# A minibinder against an RraA family protein

The binder covers a surface of strands and loops on an RraA family protein from Actinomycetes. This surface combines a nonpolar patch of proline, valine and leucine with hydroxyl groups, accessible backbone, a phenylalanine ring and scattered charges.

Target sequence: MFKIGSPPAVHDAATVAMARRIMPSTVGHMRDSGFAFGLHPLTPTQRVVGTAYTVRIPDLDSAAVHYAVDHIEPGHVVVIDMGGHVDRACVGAMVAFTAKEHGAAGIVIDGMATDLGDLVEFDLPVFARGTSALTTRILGLEGDVNVPVSVAGATVLPGQLVLADADGILFIDAGELRALSERAVAAQDWEIGVKDKVRAGTPLSELSGAAARMAGSTVHLP

Starting sequence of the 92-residue binder: MTEEEEKELKEKISERLSDYIPPEDLKSVRSYGDALIIKIEFSRRAIDYLIWKDGTAERNRVDYKRKPETIEGIYTFEDLIKEMIKVLEELR

Here is the predicted structure of the unmutated complex.
């Protein structure tokens, strides 16, 4: 059986612009949930901000992935839960090309990709565990589109923001990101000046507050 | 579920977990179609539950494992509470 959920609306330009100012790692200082682990960009310069369009293939059948790339809209990020079957590639040149032609902002796979040379040439951001020559099949048995999924340690809902760069991937509600956005941008602006302060002799532990937090809890060994 | 029902369920869960986590560590209780999604951030750890009407569930733990763990037999509120307490005790 195939379950097809309603496609999420793509986030507007103002929301995307707000999100583009924020690095996933900055949010990582502020919260512990929504981060995917063990997924890497196929090229180190890739950056994604978009709307999660989820796909679940609980078996080796990638038919739902093909359905998804035919129906996404510009600004969607295809987010693929392979049901723990992480050794097979469900995305190669044909899937990635189709996604790009429909305006995908990127693809995130809790599993493998293949056809790396073509993927690099297309310059579509793809995040995966790695590459594999062993692929999925088109069986027509089961799959889900636009349902809640589990991707590399994160629960992902259709319509969440996807923020990804060389450091990793964050899935977060737009409202939650907006609520922390001023603090996140301020933290990033503060960090710009840290190098000059360190060069001038200010200890990093004073800048970070680590020295103060260690005070009264430190024992110096003989 | 309606927003009101989500808030009521969140309060019930928070009351039952009061010996394990403060109310603010239960970050959200939301429904999406046939699924219930529960997020806990606890002592620099995060636990997400995805619970389906057929009694199956998945658990993601940032501080322990990166793959979802499949759980069966989550049919009632008490089943859910027992599961959550079990995991919270393991993290202490």
């Amino acid at each position: 059986m195939f379950k097809i959920g309603s496609p999420p609306a793509v986030h507007d330009a103002a929301t995307v612009a707000m999100a583009r100012r924020i690095m996933p790692s900055t949010v990582g200082h502020m919260r512990d949930s929504g981060f995917a682990f063990g997924l890497h960009p196929l090229t180190p310069t890739q950056r994604v901000v978009g709307t999660a369009y989820t796909v679940r293939i609980p078996d080796l059948d990638s038919a739902a992935v093909h359905y998804a790339v035919d129906h996404i809209e510009p600004g969607h990020v295809v987010v693929i839960d392979m049901g723990g079957h992480v050794d097979r590639a469900c995305v190669g040149a044909m899937v990635a090309f189709t996604a790009k032609e429909h305006g995908a902002a990127g693809i995130v796979i809790d599993g493998m990709a293949t056809d790396l040379g073509d993927l690099v040439e297309f310059d579509l951001p793809v995040f995966a565990r790695g590459t594999s020559a062993l692929t999925t099949r088109i069986l027509g048995l089961e799959g889900d589109v636009n349902v809640p999924v589990s991707v590399a340690g994160a629960t992902v809902l259709p319509g969440q923001l996807v923020l990804a760069d060389a450091d990793g991937i964050l899935f977060i509600d737009a409202g939650e990101l907006r609520a922390l956005s001023e603090r996140a941008v301020a933290a990033q602006d503060w960090e710009i000046g840290v190098k000059d302060k360190v060069r001038a002799g200010t200890p990093l532990s004073e800048l970070s507050g680590a020295a103060a937090r260690m005070a009264g809890s430190t024992v110096h060994l003989p | 579920m309606t927003e009101e029902e989500e808030k009521e369920l969140k309060e019930k869960i928070s009351e039952r977990l009061s010996d394990y986590i403060p109310p603010e560590d239960l970050k959200s209780v939301r429904s999406y179609g046939d699924a219930l999604i529960i997020k806990i951030e606890f002592s620099r750890r995060a636990i997400d539950y995805l619970i389906w009407k057929d009694g199956t569930a998945e658990r993601n733990r940032v501080d322990y494992k990166r793959k979802p763990e499949t759980i069966e037999g989550i049919y009632t509120f008490e089943d859910l509470i027992k599961e959550m307490i079990k995991v919270l005790e393991e993290l202490r």

All structures and binding outcomes described here are computed predictions, not measurements. Each round mutates the parent sequence, meaning the best design so far, and is judged against it.

## The loop at binder position 62 and the neighboring strands

Round 1 puts threonine in place of Val62, and the modelled interface improves. The starting design cannot be placed reliably on the target, whereas the variant settles with Thr62 against target Phe37. Threonine keeps valine's branched shape while trading a methyl for a hydroxyl, which may suit a partly exposed loop. This variant becomes the parent sequence.

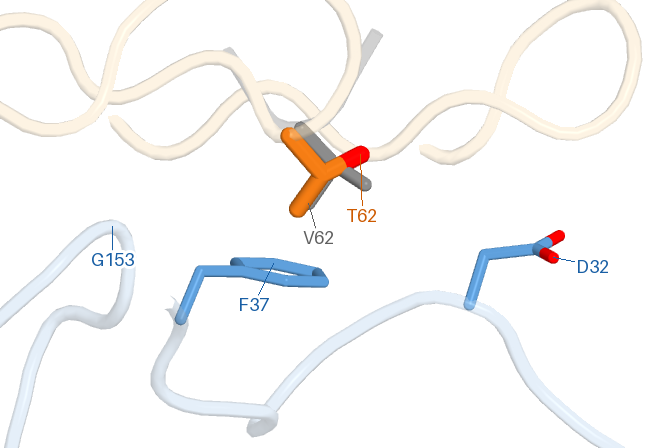
Threonine (orange) in place of Val62 (gray), with target Asp32, Phe37 and Gly153 in blue. Dashes in these pictures mark polar contacts in a single prediction; the text follows the consensus of the predictions, so the two can differ.

Round 2 combines glutamine in place of Glu58 with phenylalanine in place of Thr62, and the predicted effect is negative. Gln58 keeps the hydrogen bond to target Ser150 and avoids the like charge of target Asp81, but gives up a salt bridge to target Arg56. Phe62 still meets target Phe37, while binder Lys39 loses its hydrogen bond to the backbone of target Thr155. Either mutation could be responsible, and neither is kept.

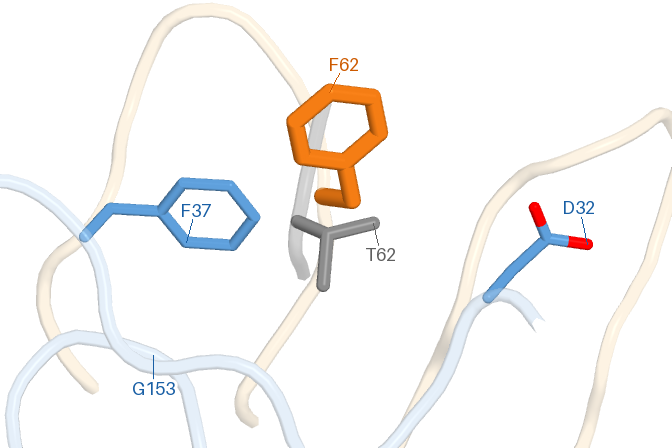
Phenylalanine in place of Thr62, with target Asp32, Phe37 and Gly153.

In round 3, tyrosine in place of Arg30 and serine in place of Asp48 are predicted to diminish binding greatly. In the parent sequence, Arg30 lies against target Leu157 and forms a salt bridge with target Asp173, while Asp48 rests on target Thr155 and hydrogen-bonds to its backbone. The variant has no dependable placement and is discarded. Tyrosine cannot supply the charge, and serine may be too short.

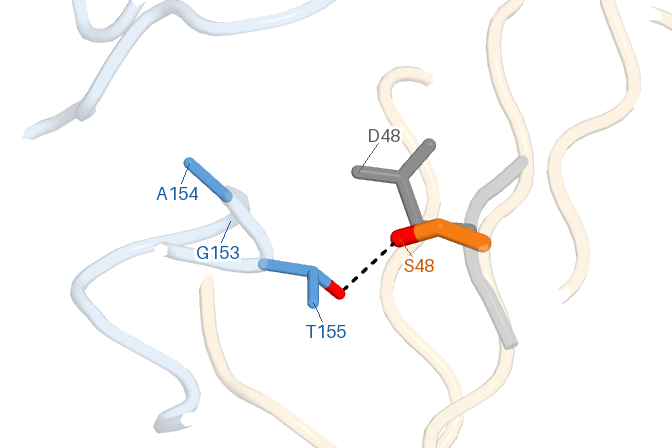
Serine in place of Asp48, with target Gly153, Ala154 and Thr155.

## The nonpolar patch and its borders

Phenylalanine in place of Tyr32, in round 4, leaves predicted binding about the same. Tyrosine covers target Pro148, Leu157 and Pro158, and phenylalanine retains the proline contacts. The ring therefore seems to matter more than its hydroxyl. The parent sequence keeps tyrosine.

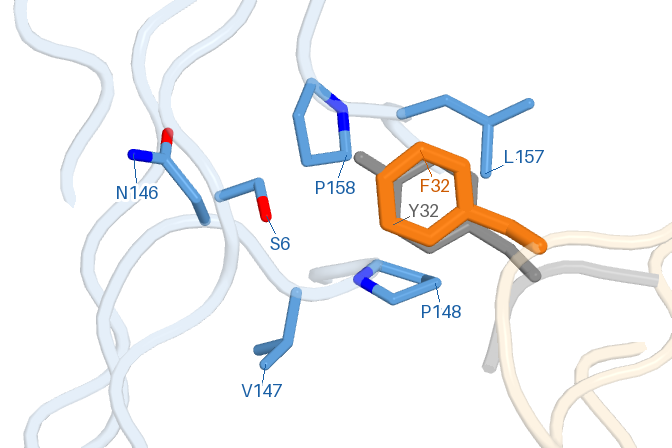
Phenylalanine in place of Tyr32, with target Pro148, Leu157, Pro158 and their neighbors.

Round 5 tries tyrosine in place of Lys39, which the calculation disfavors. Lysine donates a hydrogen bond to the backbone of target Thr155, whereas the tyrosine variant finds no well-defined position on the target. A bulky, rigid ring may fit poorly where a flexible chain lay. Lysine stays.

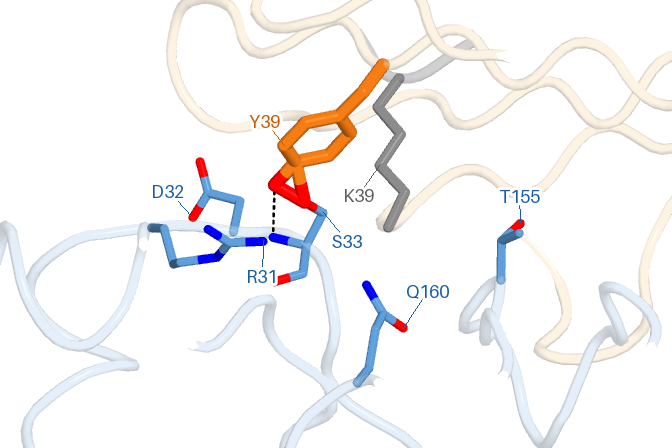
Tyrosine in place of Lys39, with target residues including Ser33, Thr155 and Gln160.

With threonine in place of Ala35 and glutamate in place of Arg44, the round 6 design is expected to be a much weaker binder. Ala35 only grazes target Pro148, as Arg44 does target Asp32, yet the variant cannot be positioned with confidence. Such light contacts do not explain so large a loss, although crowding or charge repulsion is possible. Both mutations are dropped.

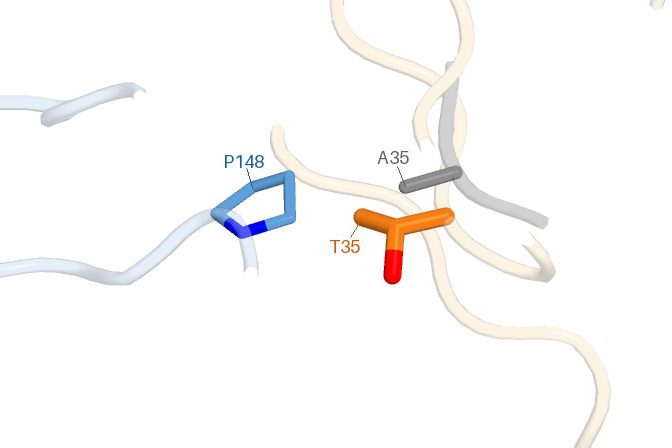
Threonine in place of Ala35, with target Pro148.

Round 7 introduces lysine in place of Arg45 and serine in place of Arg66, with a neutral predicted effect. Lys45 brushes target Asp32 as arginine does. Ser66 gives up the arginine's faint contacts with target Phe37, Arg129, Ala152 and Gly153, which suggests that they contribute little. The parent sequence is unchanged.

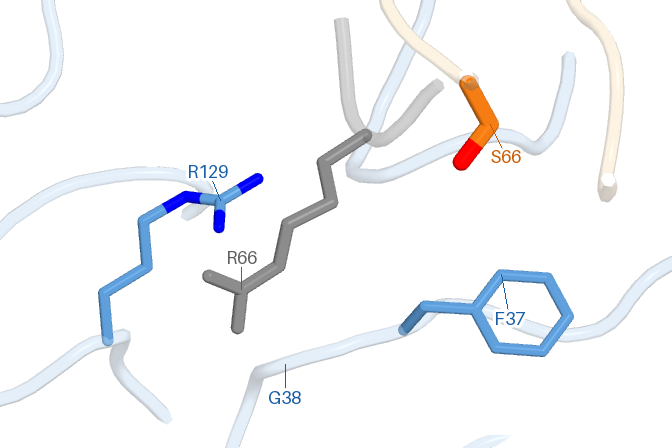
Serine in place of Arg66, with target Phe37, Gly38 and Arg129.

Round 8 pairs leucine in place of Ile37 with aspartate in place of Ala46, and the modelled interface deteriorates sharply. Ile37 sits against target Pro148 and Leu157, and Ala46 against target Asp32 and Ser33. The variant has no reliable bound arrangement and is set aside. A carboxylate pressed against target Asp32 is a plausible cause, but leucine's different branching could also disturb the fit.

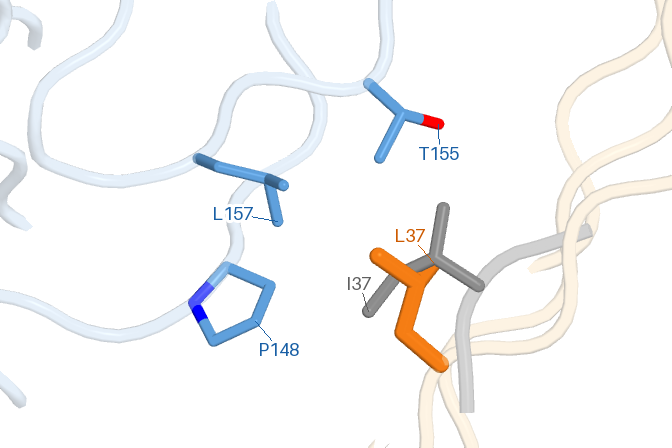
Leucine in place of Ile37, with target Pro148, Thr155 and Leu157.

## The target backbone around Ser33 and Thr155

In round 9, arginine in place of Glu41 and lysine in place of Thr62 are predicted to diminish binding. Glu41 hydrogen-bonds to the backbone of target Asp32 and Ser33 and to the serine's hydroxyl, despite the aspartate's like charge. Arg41 exchanges these bonds for a salt bridge with that aspartate. Lys62 stays on target Phe37 and reaches the backbone of target Asp32, while binder Lys39 loses its backbone bond. The glutamate's network may be worth more than the charge pair, though the mutations are not separated here. Neither is kept.

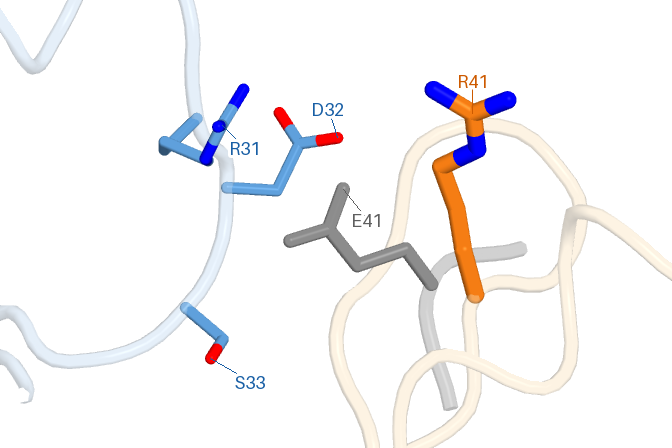
Arginine in place of Glu41, with target Arg31, Asp32 and Ser33.

In round 10, glutamate in place of Asp48 and glycine in place of Arg66 are predicted to boost binding. Glu48 keeps the hydrogen bond to the backbone of target Thr155, adds one to that of target Gly34, and rests against target Ser33. Gly66 sheds the arginine's light contacts, and binder Lys39 and Asn60 lose hydrogen bonds to target Thr155. The gain could reflect glutamate's longer reach, glycine's backbone freedom or both. Both enter the parent sequence.

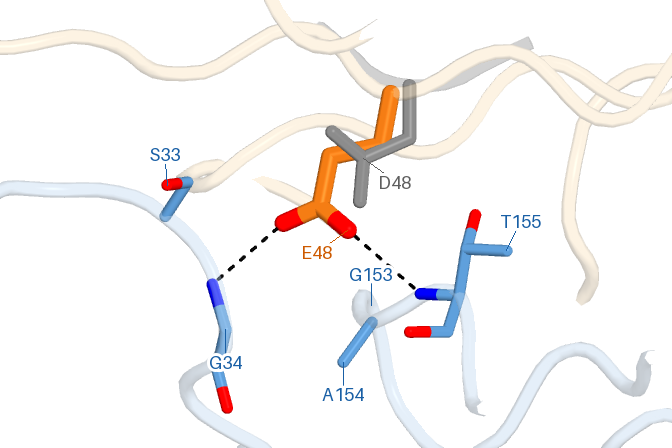
Glutamate in place of Asp48, with target residues including Ser33, Gly34 and Thr155.

## The target strand at Val149 and Ser150

Round 11 brings asparagine in place of Arg30, phenylalanine in place of Leu50, tyrosine in place of Asn60 and tryptophan in place of Thr62, a set the calculation strongly disfavors. In the parent sequence, Leu50 fits against target Pro148 and Val149, and Asn60 hydrogen-bonds to target Ser150 while touching target Gly153. The variant lacks a credible placement and is discarded. The larger rings may overfill the interface, and Asn30 cannot preserve the salt bridge to target Asp173.

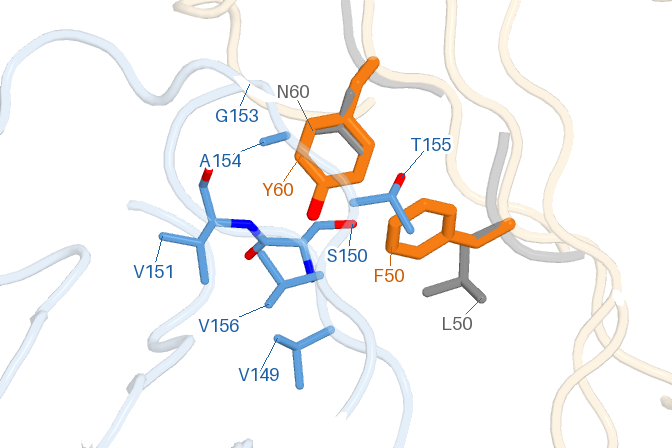
Phenylalanine in place of Leu50 and tyrosine in place of Asn60, laid onto the earlier design's pose, with target residues including Val149, Ser150 and Gly153.

Round 12 tries serine in place of Pro68, which the calculation favors. Proline lies against target Ser150, and serine only skims it, but binder Gly66 gains a backbone-to-backbone hydrogen bond with target Gly153. Removing proline's constraint probably lets the loop settle into this pairing, so a mutation may help through its neighbors. Ser68 is carried forward.

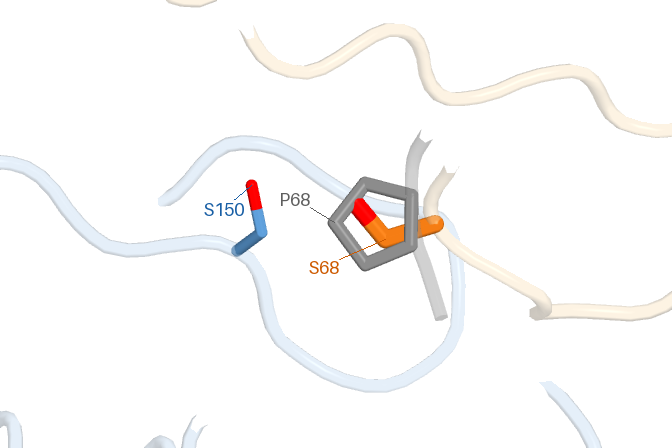
Serine in place of Pro68, with target Ser150.

For round 13, with tyrosine in place of Arg44, lysine in place of Glu48, isoleucine in place of Leu50 and threonine in place of Asn60, the predicted effect is strongly negative. Tyr44 remains peripheral, and Ile50 extends its packing to target Thr155. Lys48 touches that threonine but makes none of glutamate's backbone bonds, and Thr60 lacks the bond to target Ser150. Binder Tyr32 also leaves target Leu157, and binder Glu41 loses its bond to the backbone of target Asp32. These losses appear to outweigh a new salt bridge from binder Lys39 to target Glu176. The set is dropped.

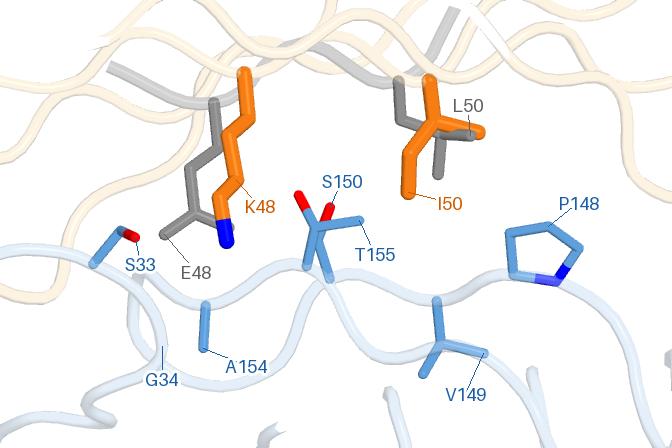
Isoleucine in place of Leu50 and lysine in place of Glu48, with target residues including Gly34, Pro148, Val149 and Thr155.

## Polar contacts near target Asp32 and Ser150

Round 14 puts histidine in place of Arg44, and predicted binding holds steady. Either side chain makes only glancing contact with target Asp32, so arginine's charge seems dispensable. Binder Thr62 loses its packing against target Phe37 without evident net cost. The parent sequence stands.

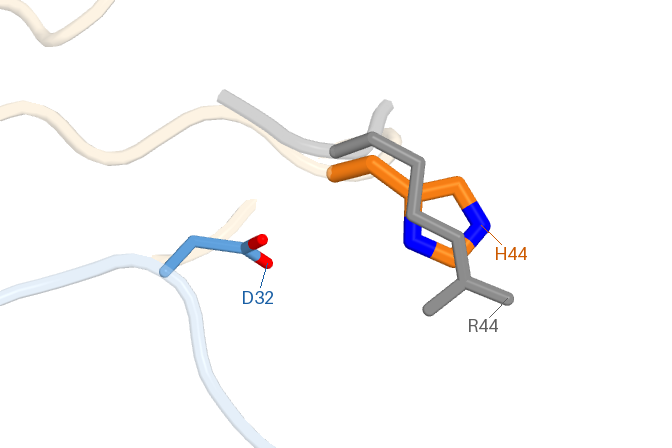
Histidine in place of Arg44, with target Asp32.

With alanine in place of Glu41, the round 15 design is expected to be a weaker binder. Alanine loses all of glutamate's hydrogen bonds and packing with target Asp32 and Ser33. New bonds from binder Asn60 to target Thr155 and from the binder's Gly66 backbone to target Arg129 apparently do not compensate. This single mutation suggests that the network outweighs the repulsion between neighboring acids. Glu41 is retained.

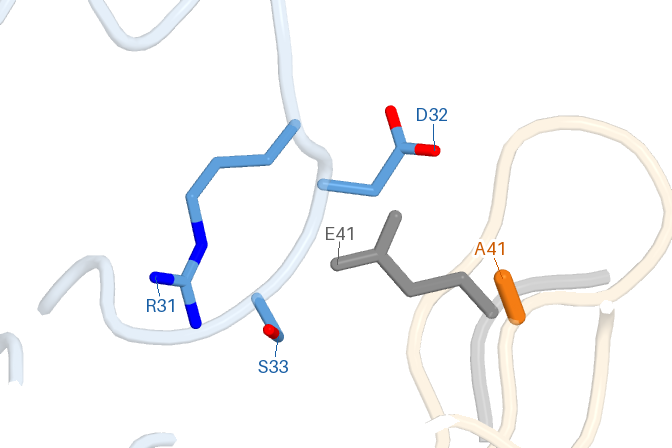
Alanine in place of Glu41, with target Arg31, Asp32 and Ser33.

Round 16 introduces aspartate in place of Asn60, and the modelled interface deteriorates. Aspartate preserves the contacts with target Ser150 and Gly153. Binder Ser68 gains a hydrogen bond to target Ser150, but binder Glu58 loses its own and no longer lies near target Asp81. The added charge may displace Glu58, which shares its strand. Asparagine stays.

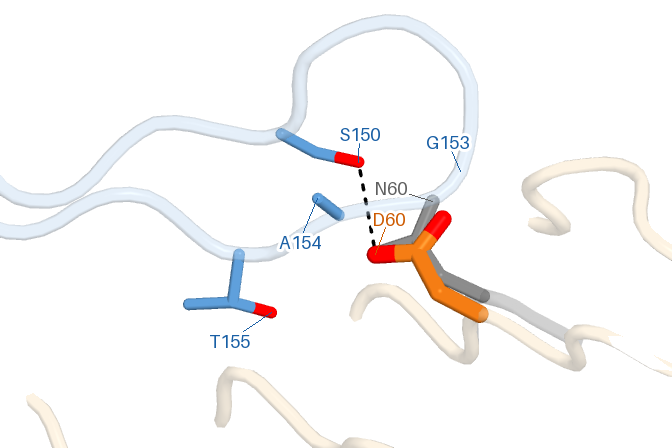
Aspartate in place of Asn60, with target Ser150, Gly153, Ala154 and Thr155.

## The target prolines and the interface rim

Round 17 repeats phenylalanine in place of Tyr32 on the current parent sequence, and the predicted effect is again neutral. Here both rings cover target Pro148, Leu157 and Pro158, consistent with a dispensable hydroxyl. The mutation is not adopted.

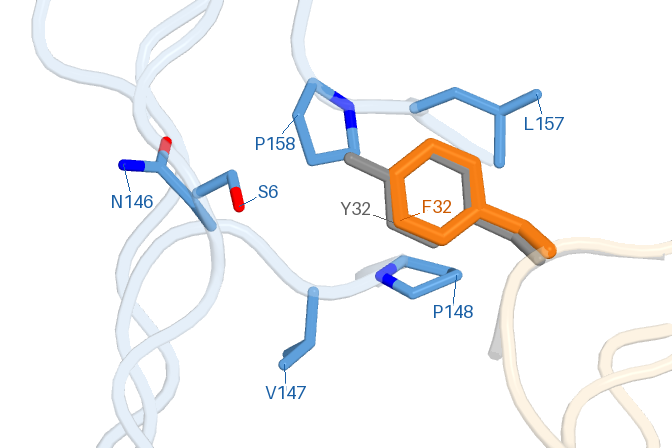
Phenylalanine in place of Tyr32, with target residues including Pro148, Leu157 and Pro158.

Round 18 combines phenylalanine in place of Tyr32, threonine in place of Lys39, histidine in place of Arg44 and proline in place of Lys53, giving what is expected to be a stronger binder. Phe32 and His44 keep their predecessors' contacts. Thr39 grazes target Ser33 instead of target Thr155 and Gln160, and position 53 has no lasting target contact before or after. Binder Glu48 gains packing on target Thr155 but loses its bond to target Gly34, and binder Asn60 gains a bond to target Thr155.

Because Phe32 and His44 are each neutral alone, the gain may come from threonine's preference for strands, from proline stiffening its loop, or from the combination. The contacts do not settle the question. All of these mutations are kept.

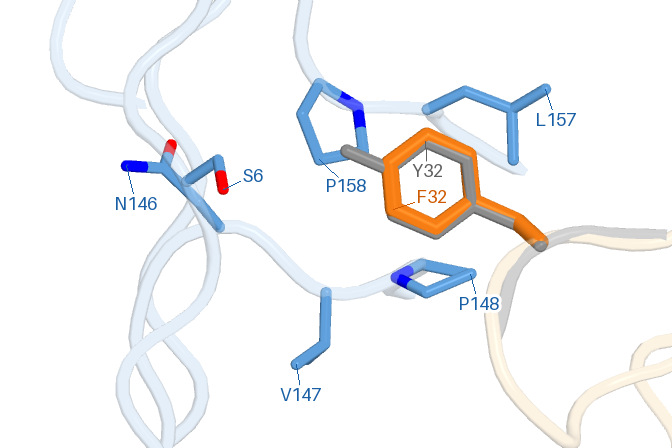
Phenylalanine in place of Tyr32 in round 18, with target Pro148, Leu157, Pro158 and their neighbors.

## The whole interface

The round 18 design is the best overall and is predicted to bind far better than the start. It differs by Phe32, Thr39, His44, Glu48, Pro53, Thr62, Gly66 and Ser68.

Final sequence: MTEEEEKELKEKISERLSDYIPPEDLKSVRSFGDALIITIEFSHRAIEYLIWPDGTAERNRTDYKGKSETIEGIYTFEDLIKEMIKVLEELR

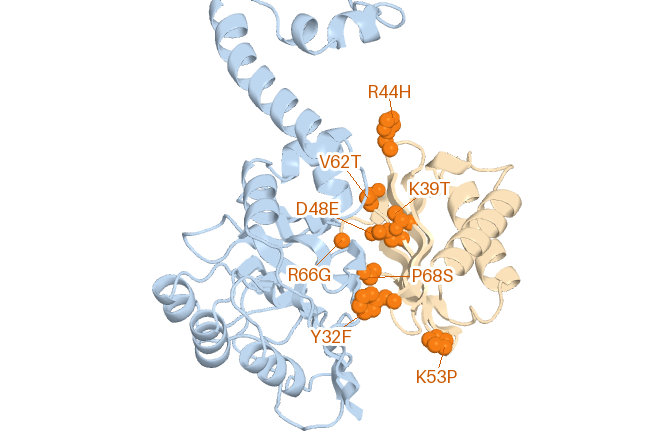
The final complex, with the target in pale blue, the binder in pale orange and side chains that differ from the start as orange spheres.

The predictions favor a binder whose strands pair nonpolar packing with well-placed hydrogen bonds. An aromatic ring at binder position 32, together with Ile37, Leu50 and Trp52, covers the patch formed by target Pro148, Val149, Leu157 and Pro158. At its border, binder Arg30 pairs with target Asp173.

On the polar side, the favored binder has glutamates at 41 and 48 to reach the target backbone, a small alanine at 46, and Glu58 and a neutral Asn60 to engage target Ser150. In the binder's loop, compact Thr62 meets target Phe37, and serine at 68 appears to let Gly66 pair with target Gly153. Single mutations support the choices at 41, 60, 62 and 68 most directly, while most others rest on contacts or combined mutations.

The calculation disfavors tyrosine at binder position 39, alanine at 41, aspartate at 60 and proline at 68. Less certainly, it argues against large rings at 50, 60 and 62, new acids at 44 and 46, loss of Arg30, and positive charges at 41 or 48. On this surface, preserving hydrogen bonds to the target backbone appears to matter more than matching every nearby charge.